How does an antibody hold a surface where oily side chains sit among charged ones? This site, on a tetratricopeptide repeat protein from the PVC group, mixes leucine, isoleucine and tryptophan with lysine, aspartate and glutamate. Covering the first kind is generally favorable, while covering the second strips away water that polar partners must replace.

The target: MTPAELKQSALKDARPPAGLGEAALALWYLKKGDWDKSHAIAQDLHDAHGAWIHGLLHLIEGDLSNARYWFAEAGRPPVKPAQAEALWDEIATVVLA

The starting antibody Fv: VH: EVQLLESGPGLVKPSQTLSLTCTVSGGSVSDDDYRWSWIRQHPGKGLEWIGYILGGDSTYYNPSLKSRVAMSVDTSKNQFSLTLSSVTAADTAVYYCARAHRRYPGRYIWGQGTLVTVSS VL: DIQMTQSPSSLSASVGDRVTIACRASQSVMGFLNWYQQKPGKAPKLLIYAASKLESGVPSRFSGSGSGTDFTLTISSVRPEDFATYFCQQGFIFPLTFGQGTKVDIK

In silico complex, binder last:
Amino acid sequence: MTPAELKQSALKDARPPAGLGEAALALWYLKKGDWDKSHAIAQDLHDAHGAWIHGLLHLIEGDLSNARYWFAEAGRPPVKPAQAEALWDEIATVVLA
Amino acid sequence: EVQLLESGPGLVKPSQTLSLTCTVSGGSVSDDDYRWSWIRQHPGKGLEWIGYILGGDSTYYNPSLKSRVAMSVDTSKNQFSLTLSSVTAADTAVYYCARAHRRYPGRYIWGQGTLVTVSS
Amino acid sequence: DIQMTQSPSSLSASVGDRVTIACRASQSVMGFLNWYQQKPGKAPKLLIYAASKLESGVPSRFSGSGSGTDFTLTISSVRPEDFATYFCQQGFIFPLTFGQGTKVDIK
Repeated sequence: MTPAELKQSALKDARPPAGLGEAALALWYLKKGDWDKSHAIAQDLHDAHGAWIHGLLHLIEGDLSNARYWFAEAGRPPVKPAQAEALWDEIATVVLA
Repeated sequence: EVQLLESGPGLVKPSQTLSLTCTVSGGSVSDDDYRWSWIRQHPGKGLEWIGYILGGDSTYYNPSLKSRVAMSVDTSKNQFSLTLSSVTAADTAVYYCARAHRRYPGRYIWGQGTLVTVSS
Repeated sequence: DIQMTQSPSSLSASVGDRVTIACRASQSVMGFLNWYQQKPGKAPKLLIYAASKLESGVPSRFSGSGSGTDFTLTISSVRPEDFATYFCQQGFIFPLTFGQGTKVDIK
């Protein structure tokens, strides 16, 4: 599955594709606009991908201090709110590689 | 359950300051999980987002209005307020207070709205 | 600022018709897109949030779809009480912005 296919699924599908890994699933729900489901999945991941998505979630909600904390936990640079869409793409590329 | 009610003068003279207050019931204005927001609707035009305030007094204003807008929270009265300085006829609108959870920006619970007319 | 453009600006429909309203964002808002109904003299009423989630108490004939830049509100079988103006609104990047509205007249 490519990042473009994941985006297209979020655009058109009511349910996520079967067989997505948990990080990809969190990204799917986030692209769908379901912050709560995305956060629940990312919170349970306990790895660098989970932390990175967690940071993106707090960036989107405007909790910038918490976003910076989670980006640091992921070993990733801080990101401004205006770059949230580009960050989604970047994370999806890494997670789906 | 959560209800919002706007209050303030319905008529304001040009160059004066418009002041509105939103009284919150069924919830707490100090709850930082919510953005306590103002939105206005011009006659015959669409909706314009003005800004929000958090319970801790952090604000964000529409850049188009930023130089004239201020917001505040009064936790003792469970209210949040809007001032808009140097008003002109272009500021005539129905003003709504509204609340949205930070996780779903724009998923508002709205007040009933109050018409403010700027006229001599 | 993200510009929200609705089409059509107005339409007329008969009871029972399927009505579709399009909303386009000038840049991606992911799925953070809301739909509102507004009747004269009333505050906007939220119908759909997160592009496709039905707000509590909203009839199931309303549905939303899309993510990114292209979104659709559908009324599967229009009722007389659906005469109103409909707005899309992005909830992704501040300042939040609204479409110009689509007026639905019932024949």

All structures and outcomes here are computed, and none has been tested at the bench. Numbering is sequential along each chain. Antibody residues are marked heavy or light, and all others are the target's. Each round alters the current lead, initially the starting antibody, and is compared with it.

Round 1. What does heavy D32S do to affinity for the target?

Prediction: It leaves it about the same. Neither aspartate nor serine at this CDR-H1 position keeps a contact with the target, and the change is not kept.

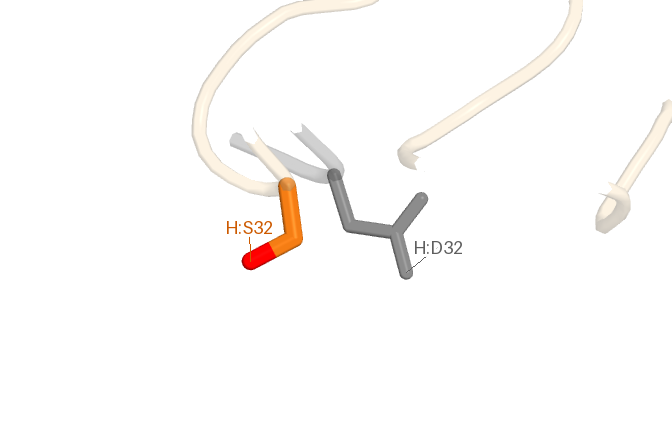
Heavy D32S, with the old side chain gray and the new one orange; target residues, blue in close-ups, are too distant to appear. Only one of the repeated predictions is pictured each time, with dashes for its possible hydrogen bonds; the discussion ignores those that don't recur across predictions.

Round 2. Can light A50D be regarded as beneficial for engaging the target?

Prediction: No, it is highly detrimental. Light A50, in CDR-L2, only grazes target K32 and G33, yet with aspartate the antibody has no reliable placement. There may be too little room for a larger, charged group.

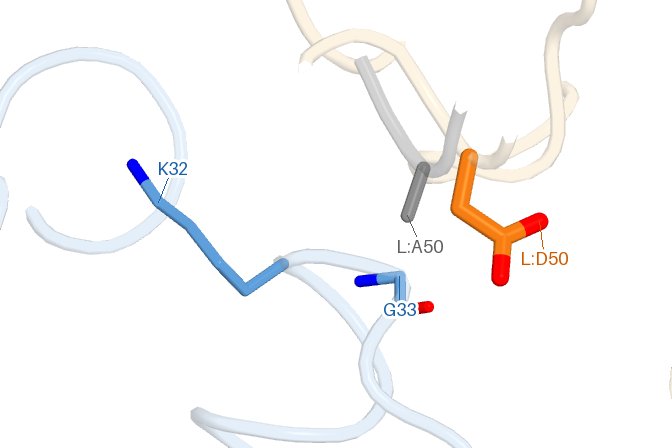
Light A50D beside target K32 and G33.

Round 3. Would heavy R102H tighten or loosen the grip on the target?

Prediction: Loosen it greatly. The CDR-H3 arginine hydrogen-bonds to the backbone of target G62, and histidine yields no convincing complex. Arginine's reach or charge probably matters beside this acidic stretch.

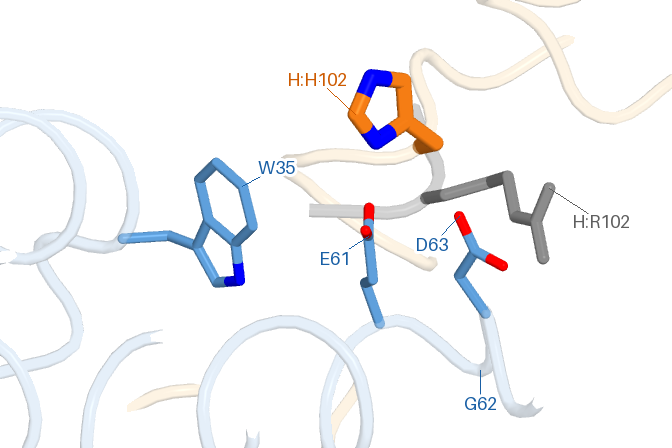
Heavy R102H with target W35, E61, G62 and D63.

Round 4. What do light M30E and light F92K together do to affinity?

Prediction: They lower it sharply. Light M30, in CDR-L1, rests against target K31, I60, E85 and W88, while light F92, in CDR-L3, covers I60 and A84. With both charged, no dependable binding mode emerges. Burying charges around I60 is a likely cause, though neither change can be blamed separately.

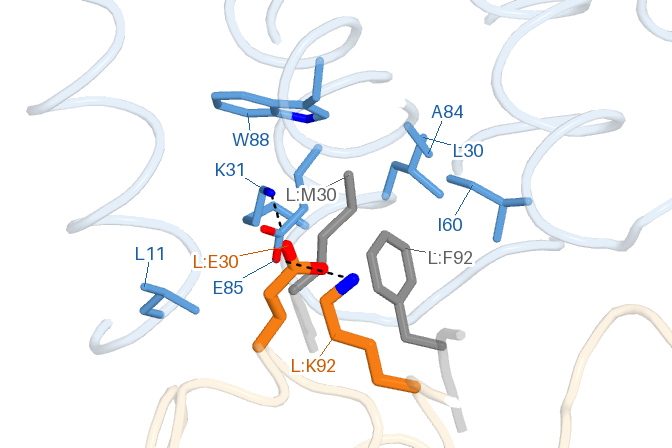
Light M30E and F92K with target residues including K31, I60, A84, E85 and W88.

Round 5. Is heavy R103H beneficial for engaging the target?

Prediction: Yes, and it joins the current lead. The CDR-H3 arginine lies against target W35 and forms salt bridges with D36 and E61. Histidine stays on W35 and hydrogen-bonds to D36. Heavy R102 trades its bond to the G62 backbone for a salt bridge with E61, and heavy Y104 loses its bond to the W35 backbone. A compact ring may suit this spot while freeing E61 for the neighboring arginine.

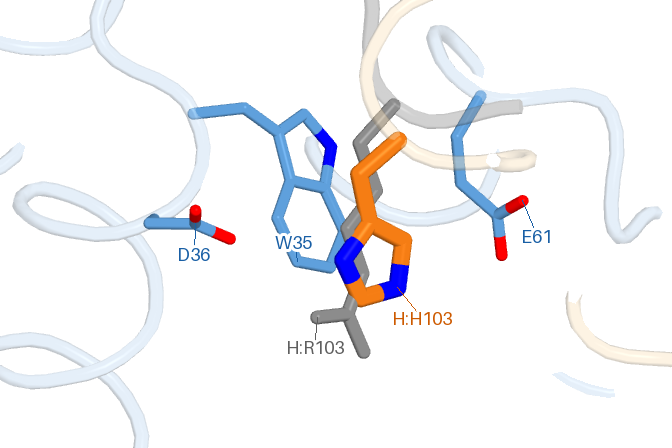
Heavy R103H with target W35, D36 and E61.

Round 6. Would heavy R35V tighten or loosen the grip?

Prediction: Loosen it severely. Heavy R35, in CDR-H1, donates a hydrogen bond to the backbone of target E61. Valine's side chain cannot, and the docking becomes uncertain. Either the lost bond or valine's branched shape could be responsible.

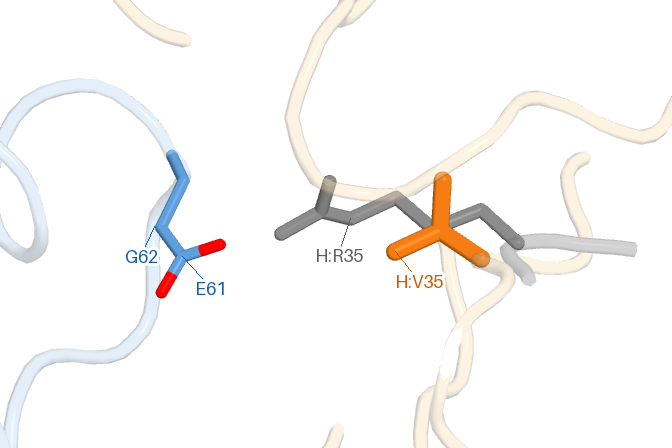
Heavy R35V near target E61 and G62.

Round 7. What does light F32I do to affinity?

Prediction: It lowers it greatly. This CDR-L1 phenylalanine nestles against target L30, G33, W35 and I60, whereas isoleucine leaves the antibody without a clear seat. Hydrophobicity alone seems insufficient.

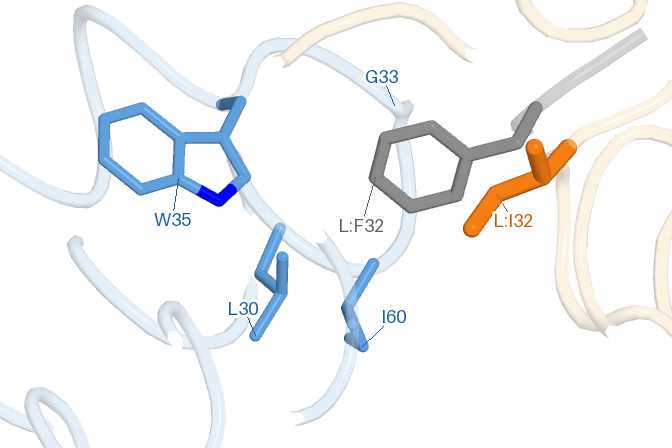
Light F32I with target L30, G33, W35 and I60.

Round 8. Can light F32M be counted as beneficial for engagement?

Prediction: No, it is strongly detrimental. Methionine is more flexible than isoleucine, but it too gives no trustworthy complex. The patch around target G33 may need a flat ring, which can lie close against glycine.

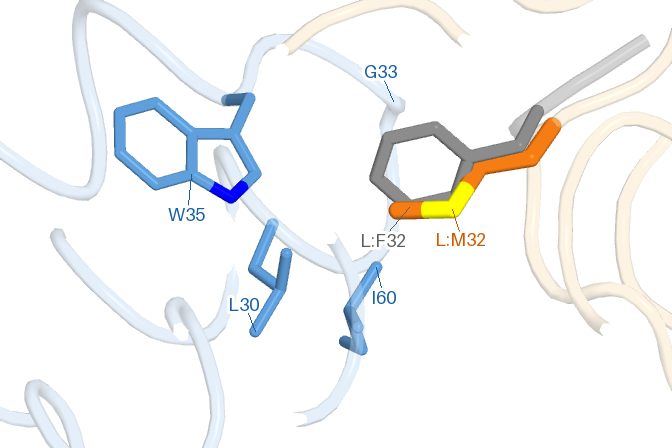
Light F32M among target L30, G33, W35 and I60.

Round 9. Would light F32W tighten or loosen the grip?

Prediction: Loosen it greatly. Tryptophan is flat and aromatic, yet no reliable arrangement replaces the phenylalanine's contacts. Its double ring is perhaps too broad for the space.

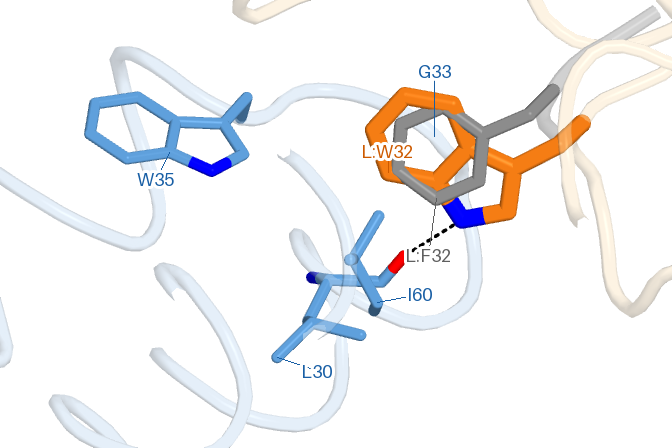
Light F32W beside target L30, G33, W35 and I60.

Round 10. What do heavy R35V and light G31A together do to affinity?

Prediction: They lower it steeply. Heavy R35 bonds to the backbone of target E61, and light G31, in CDR-L1, pairs backbone to backbone with target K31. The altered antibody has no settled position. Since heavy R35V is already very damaging alone, the alanine's effect is unknown.

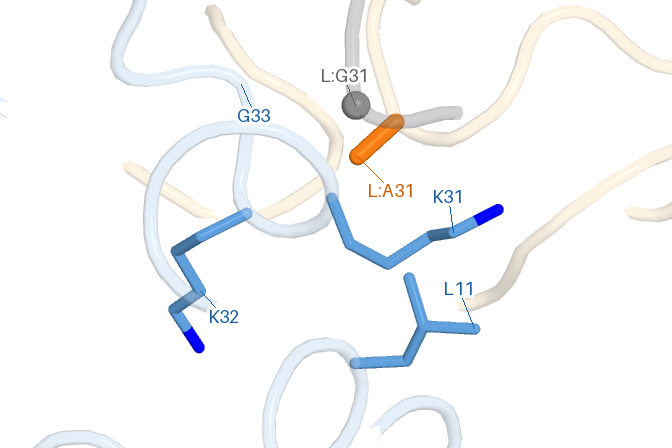
Light G31A with target L11, K31, K32 and G33.

Round 11. Is light F92V beneficial for engaging the target?

Prediction: No, it is very detrimental. Phenylalanine covers target I60 and A84, and with valine the complex cannot be placed with confidence. Valine is probably too short to span that nonpolar patch.

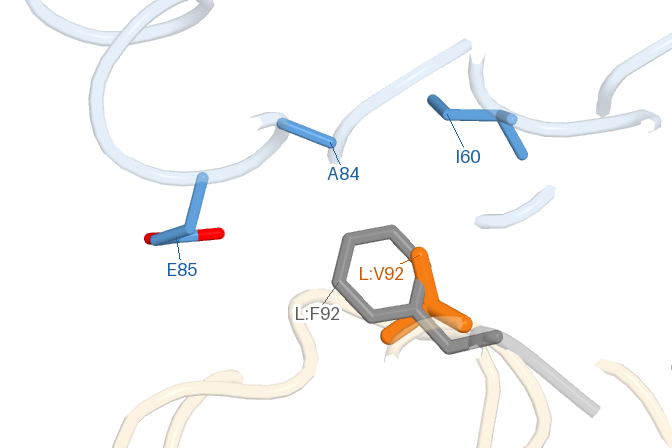
Light F92V with target I60, A84 and E85.

Round 12. Would light I93L tighten or loosen the grip?

Prediction: Tighten it, and the change is carried forward. Isoleucine at this CDR-L3 position only brushes target P81 and A82, while leucine settles onto both. Branching farther from the backbone seems to bring the same bulk within reach of this loop.

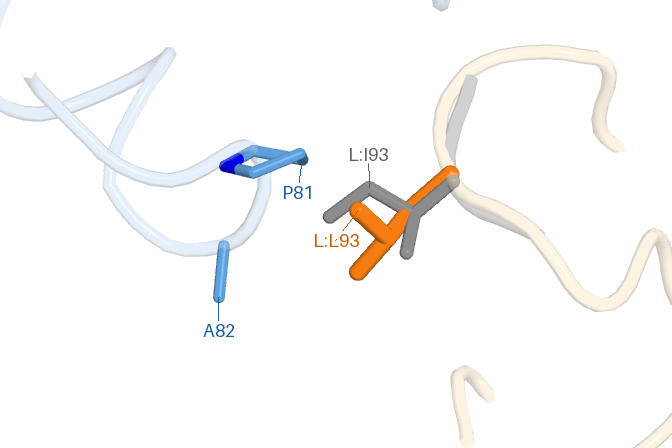
Light I93L beside target P81 and A82.

Round 13. What do heavy P105K and light M30W together do to affinity?

Prediction: They raise it greatly, and both enter the current lead. Heavy P105, in CDR-H3, has no lasting target contact, whereas lysine hydrogen-bonds to the I60 backbone and lies along E61. Light W30 keeps methionine's contacts with target L30, K31, I60, E85 and W88, adds A84, and hydrogen-bonds to E85.

Elsewhere, heavy H103 gains a bond to E61 and light S67 one to the L11 backbone, while heavy R102 loses its E61 salt bridge and light S28 leaves E85. Both new side chains combine packing with a hydrogen bond, which plausibly suits this mixed surface, but their shares of the gain cannot be separated.

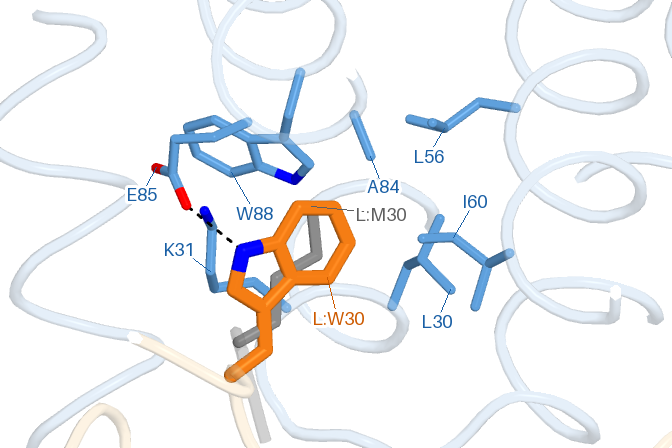
Light M30W with target residues including L30, K31, I60, A84, E85 and W88.

Round 14. Can heavy R35G with light F32Y be regarded as beneficial?

Prediction: Yes, and both are kept. Tyrosine preserves the ring's contacts with target L30, G33 and I60 and adds a hydrogen bond to the L30 backbone. Glycine gives up arginine's bond to the E61 backbone, and heavy H103 also loses its E61 bond. In CDR-H2, however, heavy L54 now meets D63, and heavy Y60 rests on G62 and bonds to its backbone.

Heavy R35 is thus dispensable in this setting. Glycine may allow a fit that valine does not, or tyrosine may offset a loss, as neither change is tried alone.

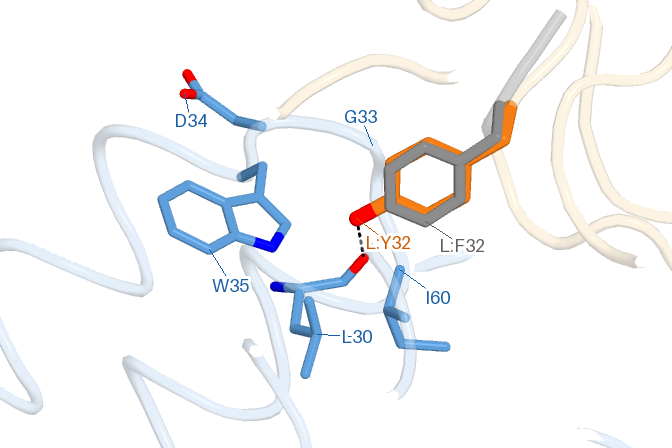
Light F32Y with target L30, G33, D34, W35 and I60.

Round 15. Would light L93Y tighten or loosen the grip?

Prediction: Loosen it. Leucine sits against target P81 and A82, but tyrosine merely skims them and E85. Light F92 gains contact with A84 while light Y32 loses I60, suggesting that the larger ring unsettles nearby packing.

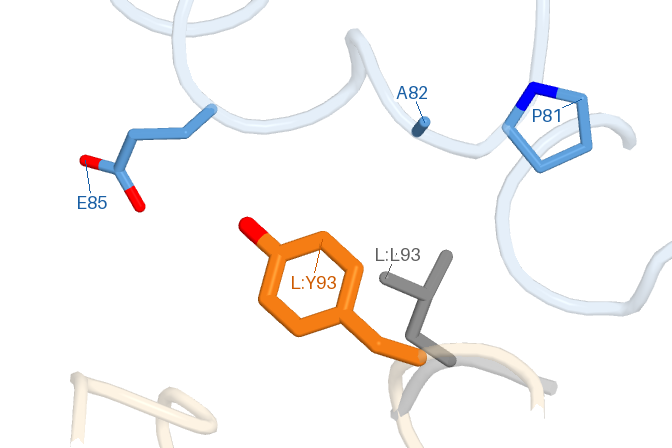
Light L93Y near target P81, A82 and E85.

Round 16. What does heavy L54H do to affinity?

Prediction: It leaves it essentially unchanged, so leucine stays. Histidine drops the contact with target D63, and heavy H103 switches its hydrogen bond from D36 to E61. Leucine's contact apparently contributes little.

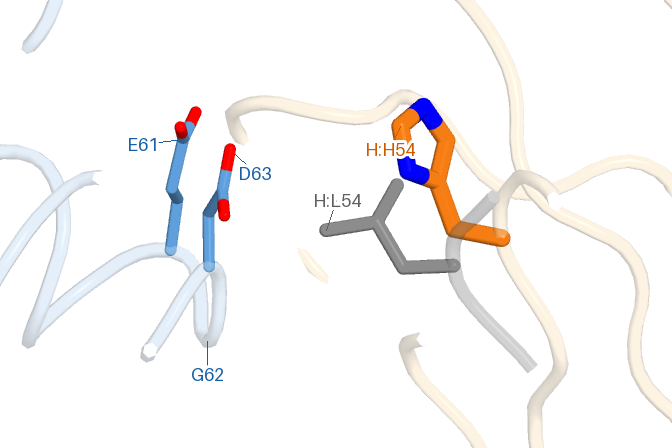
Heavy L54H with target E61, G62 and D63.

Round 17. Are heavy H103R and light L93V together beneficial for engagement?

Prediction: No, they are highly detrimental. Arginine keeps histidine's contact with target W35 and turns the D36 hydrogen bond into a salt bridge, while valine loses hold of P81 and A82. Earlier rounds suggest that both changes could cost something, but the split is unknown.

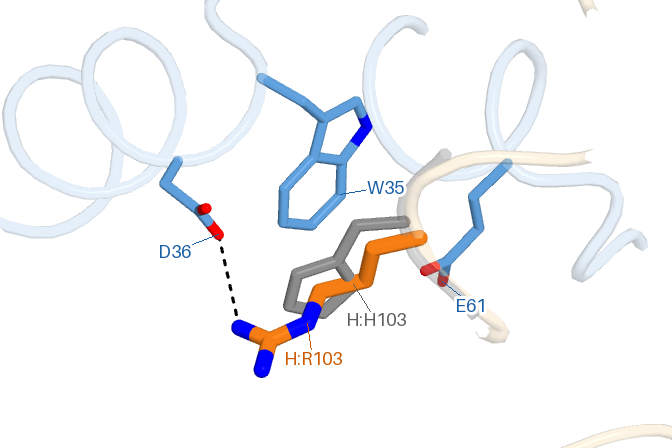
Heavy H103R with target W35, D36 and E61.

Which design comes out best? It is the lead from round 14, carrying heavy R35G, R103H and P105K with light M30W, F32Y and I93L, and it is predicted to bind far better than the start.

Its sequence: VH: EVQLLESGPGLVKPSQTLSLTCTVSGGSVSDDDYGWSWIRQHPGKGLEWIGYILGGDSTYYNPSLKSRVAMSVDTSKNQFSLTLSSVTAADTAVYYCARAHRHYKGRYIWGQGTLVTVSS VL: DIQMTQSPSSLSASVGDRVTIACRASQSVWGYLNWYQQKPGKAPKLLIYAASKLESGVPSRFSGSGSGTDFTLTISSVRPEDFATYFCQQGFLFPLTFGQGTKVDIK

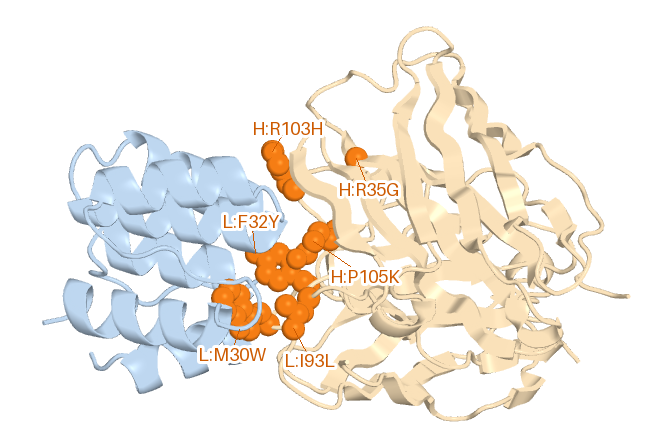
The final complex, with the target pale blue, the antibody pale orange and side chains that differ from the start as orange spheres.

What does this target want from a binder? On the light chain, the predictions favor closely fitted rings around target I60: tryptophan at light 30, tyrosine or phenylalanine at light 32, and phenylalanine at light 92. Leucine at light 93 best matches P81 and A82. Light G31 and S67 bond to the target's backbone and light K53 pairs with D34, though none is tested alone.

On the heavy chain, the predictions favor hydrogen-bond donors facing acids and exposed backbone. In the final model, heavy R102 forms salt bridges with E61 and D63, heavy H103 and Y104 lie on W35 and bond to D36, and heavy K105 and Y60 reach the backbone of I60 and G62. Support for heavy G35 and K105 and for light W30 and Y32 comes only from paired changes.

The predictions argue against aspartate at light 50, charges at light 30 and 92 together, and isoleucine, methionine or tryptophan at light 32. They also disfavor valine at heavy 35 or light 92, tyrosine at light 93 and histidine at heavy 102. At this site, a side chain's shape appears to matter as much as its chemical class.